# Substitutions in a minibinder against a Shewanella glycosyltransferase

The target, a putative glycosyltransferase from Shewanella: MDTSKVAIVIPAFNEAQTIQSVITELQDTVSGIDIIVVDDGSSDDTAANAGAMGITLVSQGTNRGYSEAINRGFSVAAASGQYEYVVTVDADGQHDPQSVFQVIQAAFDGDMDIVIGQRNKPARISEMVFALYFRLKFGIKDPLCGLRLYRLSMFTQYGKFETFDSIGSELMTWALVKGKRYSTVDVNIRGRLDNPRFGSGIKVNLRILKSLWSTISFIRGSKM

The starting design, a 63-residue helical minibinder: SLLATFRSLSPEDQEYAVASFVAALRYGRRKLAGADEEEIEEEIEEILSSAYDGDFDFEEALQ

The site is mostly helical and spans two stretches of the target, Ile125 to Arg135 and Arg197 to Ile216. It mixes hydrophobic side chains, including Val129, Leu132, Ile202, Leu206 and Trp213, with polar ones such as Asn205 and Lys210. The binder engages it mainly through its second and third helices. Residues numbered above 63 always belong to the target, and all substitutions are in the binder.

Every structure and binding effect described here is a computational prediction, not a measurement.

## p.Thr5Arg + p.Ala17Ser

The pair p.Thr5Arg + p.Ala17Ser is expected to weaken binding greatly. In the starting design, Thr5 in the first helix rests against the target's Met128, and Ala17 in the second grazes Ile125. Both substitutions add polarity near hydrophobic side chains, but the variant yields no reliable bound structure, and neither can be singled out. The starting design stays.

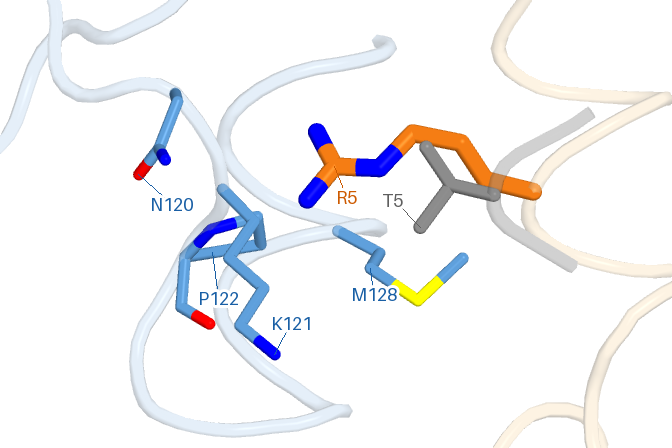
The p.Thr5Arg substitution near target Asn120, Lys121, Pro122 and Met128, with the old side chain gray, the new one orange and target residues blue, as in all close-ups. The close-ups each come from a single predicted structure, whose polar contacts are dashed; only those that persist from model to model count as bonds in the text.

## p.Ala24Phe

The p.Ala24Phe variant is predicted to associate far more readily than the starting design. Ala24, in the second helix, only just reaches the target's Val129 and Leu209. The phenyl ring lies against both and extends to Leu212, Trp213 and Ile216, apparently filling a hydrophobic pocket that a methyl group leaves largely empty. Phe24 is carried forward.

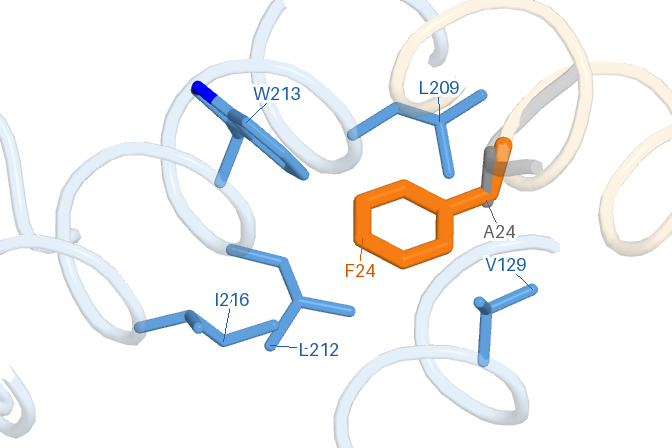
The p.Ala24Phe substitution with target Val129, Leu209, Leu212, Trp213 and Ile216.

## p.Leu32Tyr

With p.Leu32Tyr, the modelled binder holds the target less firmly than the best design so far. Leucine and tyrosine, in the second helix, both contact the target's Trp213. The backbone of binder Phe24 gains a hydrogen bond to that tryptophan, while Lys31 loses contact with it. The larger ring may disturb the fit around the indole. Leu32 is kept.

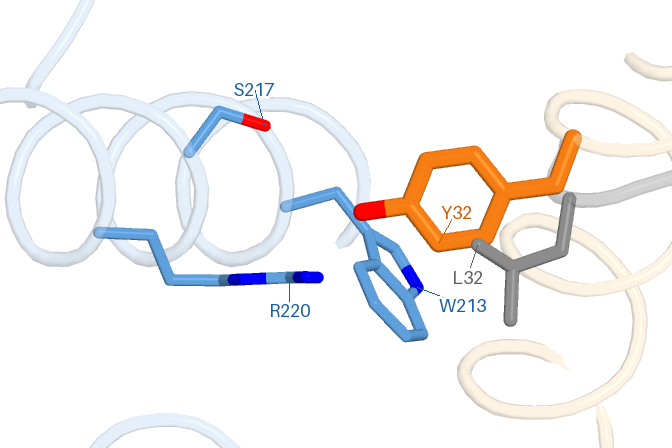
The p.Leu32Tyr substitution with target Trp213, Ser217 and Arg220.

## p.Leu32Phe + p.Leu48Val

For p.Leu32Phe + p.Leu48Val, computed affinity declines sharply. Leu32 normally meets the target's Trp213, and Leu48, in the third helix, meets Ile202 and Asn205. No dependable complex emerges for the variant. Crowding by the ring or the shorter reach of valine could be responsible, and neither substitution is retained.

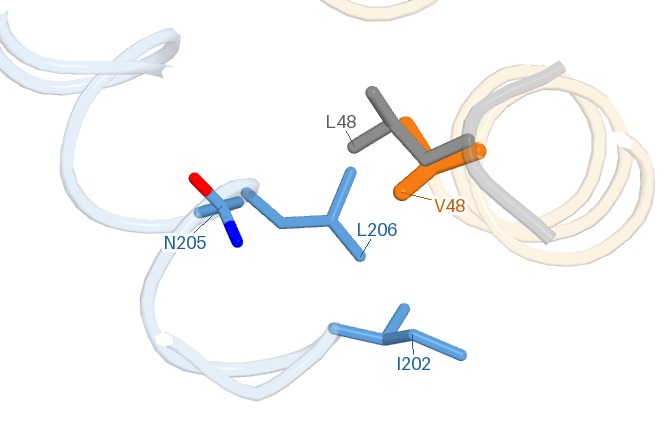
The p.Leu48Val substitution with target Ile202, Asn205 and Leu206.

## p.Leu32Ile + p.Glu45Ile

Combining p.Leu32Ile + p.Glu45Ile gives a binder predicted to be about as tight as the best design so far. Ile32 preserves the contact with the target's Trp213. Ile45, in the third helix, touches Ile202 and Leu206 as the glutamate does, but gives up the salt bridge to Lys203. That bridge seems dispensable, although opposing effects could cancel. The pair is not adopted.

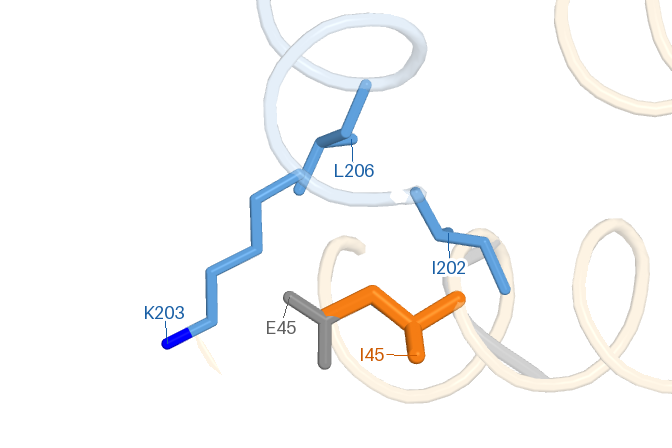
The p.Glu45Ile substitution with target Ile202, Lys203 and Leu206.

## p.Tyr52Ile

The p.Tyr52Ile substitution is expected to leave binding roughly as it is. Tyr52, in the third helix, touches the target's Arg197 and Ile202 in the starting design but has no consistent partner in the best design so far. Isoleucine restores a hydrophobic contact with Ile202, seemingly too little to matter. Tyrosine stays.

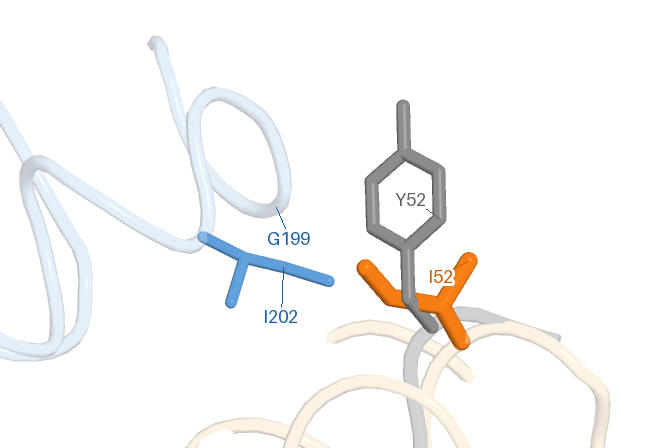
The p.Tyr52Ile substitution with target Gly199 and Ile202.

## p.Gly28Ala

The p.Gly28Ala variant associates, in the model, about as readily as the best design so far. Gly28, in the second helix, skims the target's Trp213, and the added methyl group makes fuller contact. There appears to be room for it but little to gain, so glycine remains.

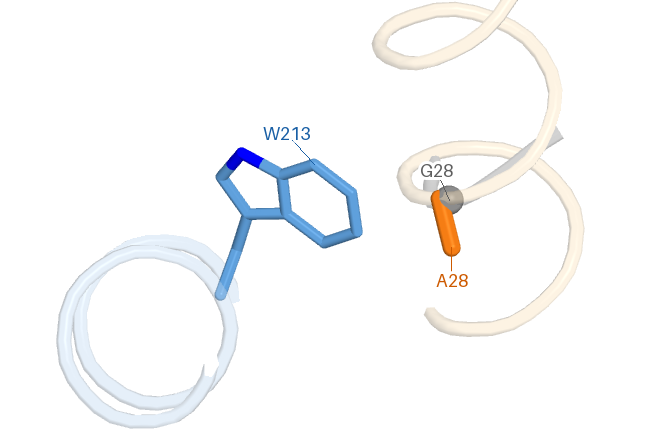
The p.Gly28Ala substitution with target Trp213.

## p.Phe24Tyr

With p.Phe24Tyr, the binder is predicted to hold the target far less firmly. The ring keeps its contacts with the target's Val129, Leu209, Leu212 and Trp213 but loses Ile216. A hydroxyl group is costly to bury without a hydrogen-bond partner, which probably explains why so small an addition matters in this nonpolar pocket. Phe24 is kept.

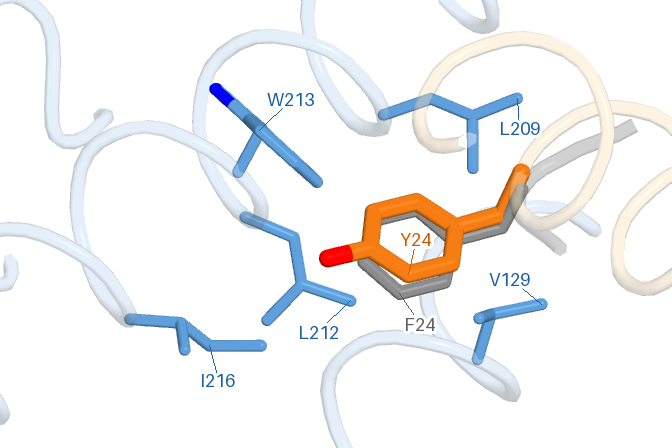
The p.Phe24Tyr substitution with target Val129, Leu209, Leu212, Trp213 and Ile216.

## p.Tyr16Met

In silico, the affinity of the p.Tyr16Met variant is on par with the best design so far. Tyr16, in the second helix, lies against the target's Ile125 and hydrogen-bonds to Asn205. Methionine keeps Ile125 and reaches Gly199, but the hydrogen bond disappears, as does binder Asp13's contact with Ile125. Nonpolar contact may be sufficient here. The substitution is not taken up.

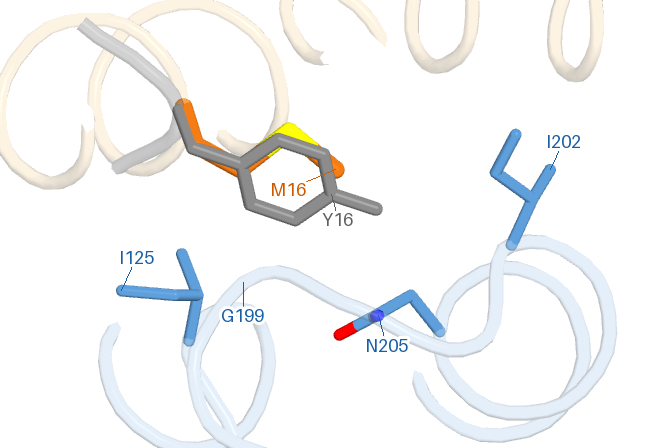
The p.Tyr16Met substitution with target Ile125, Gly199, Ile202 and Asn205.

## p.Leu32Ala

The p.Leu32Ala substitution yields a binder modelled as looser than the best design so far. Alanine hardly reaches the target's Trp213, against which leucine sits closely. Together with the earlier variants, this suggests that position 32 suits a medium-sized aliphatic side chain. Leucine stays.

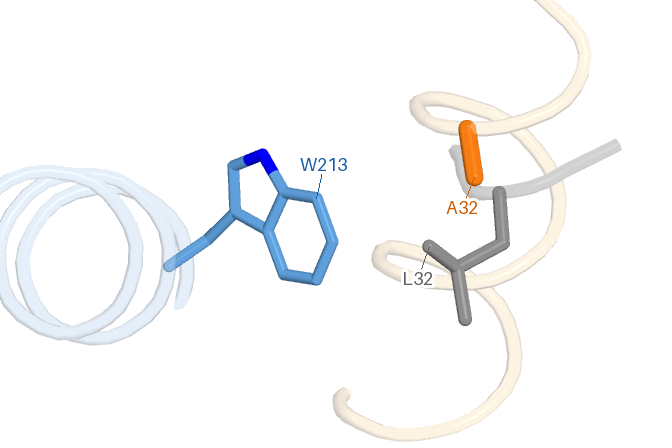
The p.Leu32Ala substitution with target Trp213.

## p.Phe21Val + p.Leu32Ala

The pair p.Phe21Val + p.Leu32Ala is expected to weaken binding greatly. Phe21, in the second helix, covers the target's Met128, Val129 and Leu132, whereas valine only brushes Val129. Ala32 has no lasting contact with Trp213. Since p.Leu32Ala alone costs less, uncovering this hydrophobic patch probably adds to the loss. Both substitutions are dropped.

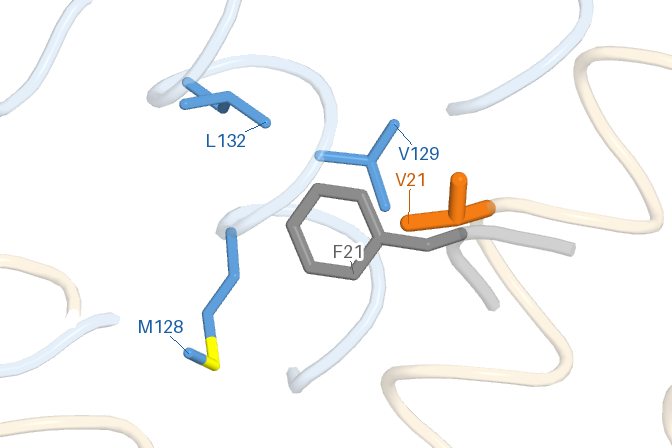
The p.Phe21Val substitution with target Met128, Val129 and Leu132.

## p.Thr5Asp + p.Tyr52Leu

The p.Thr5Asp + p.Tyr52Leu variant is predicted to associate more readily than the best design so far. Thr5 lightly touches the target's Asn120, Pro122 and Met128, and aspartate keeps only the faint Met128 contact. Leu52, unlike the tyrosine, settles against Arg197 and Ile202. Elsewhere, binder Ser20 gains a hydrogen bond to Asn205 and Phe6 loses contact with Met128.

Leucine's fit is a plausible contributor, but isoleucine also reaches Ile202 without benefit, and neither substitution is tested alone. Both are carried forward.

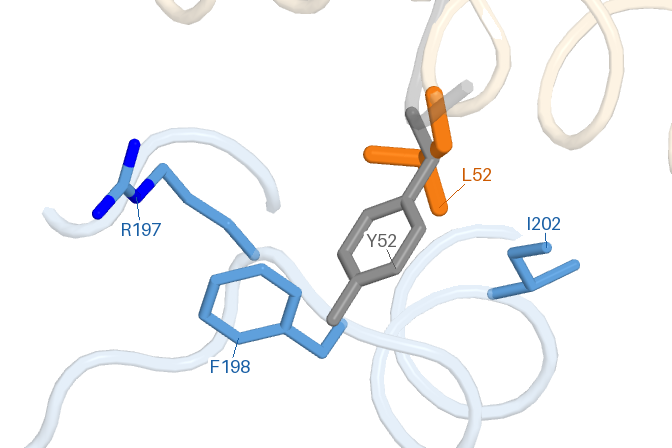
The p.Tyr52Leu substitution with target Arg197, Phe198 and Ile202.

## p.Leu48Glu

With p.Leu48Glu, the computed hold on the target is much weaker. Glutamate keeps leucine's contacts with the target's Ile202 and Asn205 and adds a hydrogen bond to Asn205. However, the binder loses Ser20's hydrogen bond to Asn205, Glu45's salt bridge to Lys203 and Leu52's contact with Ile202. A charge beside hydrophobic Ile202 seems to unsettle the surrounding interface. Leu48 remains.

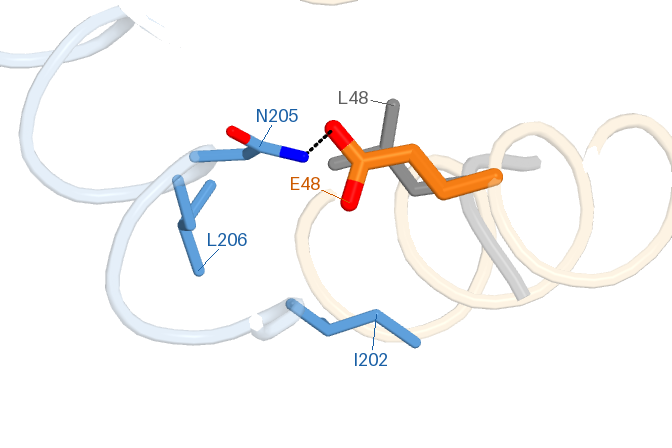
The p.Leu48Glu substitution with target Ile202, Asn205 and Leu206.

## p.Glu41Lys

The modelled affinity of the p.Glu41Lys variant falls far below that of the best design so far. Glu41, in the third helix, lies against the target's Leu206 and Lys210 and forms a salt bridge with the latter. The variant has no trustworthy bound structure, but reversing the charge plausibly turns attraction into repulsion. Glu41 is kept.

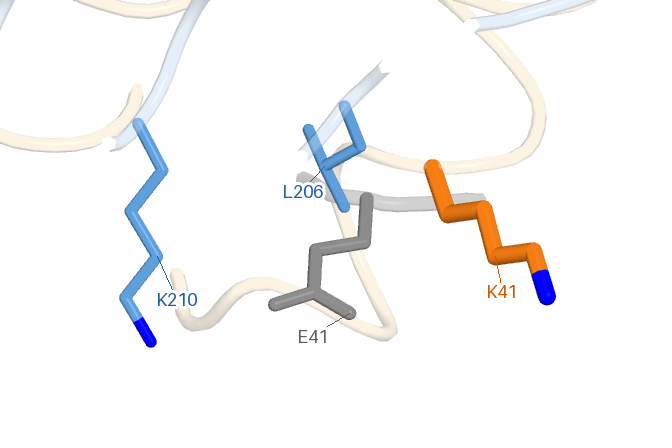
The p.Glu41Lys substitution with target Leu206 and Lys210.

## p.Asp13Lys

The p.Asp13Lys substitution gives a binder predicted to be about as tight as the best design so far. Like aspartate, lysine at this second-helix position touches the target's Ile125, and it also reaches Phe198. Binder Asp5 gains a contact with Pro122. Neither residue at position 13 forms a salt bridge with the target, which may explain the indifference to charge. Asp13 stays.

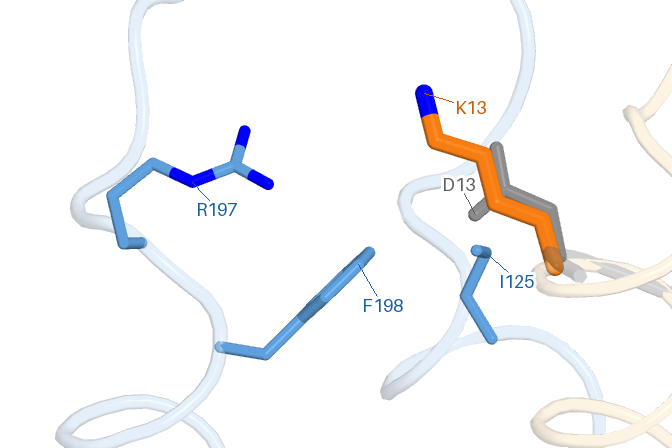
The p.Asp13Lys substitution with target Ile125, Arg197 and Phe198.

## What the target wants from a binder

The best design overall carries p.Thr5Asp + p.Ala24Phe + p.Tyr52Leu. Its interface is modelled with confidence, and it is predicted to bind far better than the starting design.

Its sequence: SLLADFRSLSPEDQEYAVASFVAFLRYGRRKLAGADEEEIEEEIEEILSSALDGDFDFEEALQ

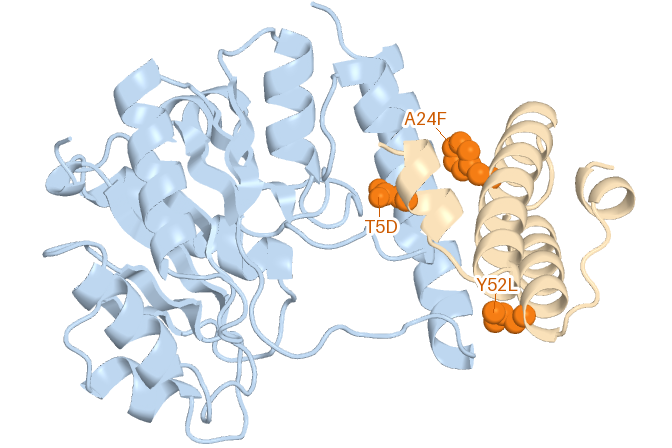
The whole final complex, with the target pale blue, the binder pale orange and side chains that differ from the start as orange spheres.

The predictions favor a hydrophobic core on the binder's second helix: phenylalanine at 24 in the pocket formed by the target's Val129, Leu209, Leu212, Trp213 and Ile216, a large nonpolar residue such as Phe21 over Val129 and Leu132, and a leucine-sized aliphatic residue at 32 against Trp213. On the third helix, they favor leucine at 48 beside Ile202 and glutamate at 41 opposite Lys210. Asp5 and Leu52 are supported only as a pair, while positions 13, 16, 28 and 45 appear to tolerate the substitutions tried.

They argue against a hydroxyl on the ring at 24, alanine at 24 or 32, tyrosine at 32, a negative charge at 48 and a positive one at 41. Across these variants, matching each side chain's size and polarity to its surroundings appears to matter more than adding a hydrogen bond.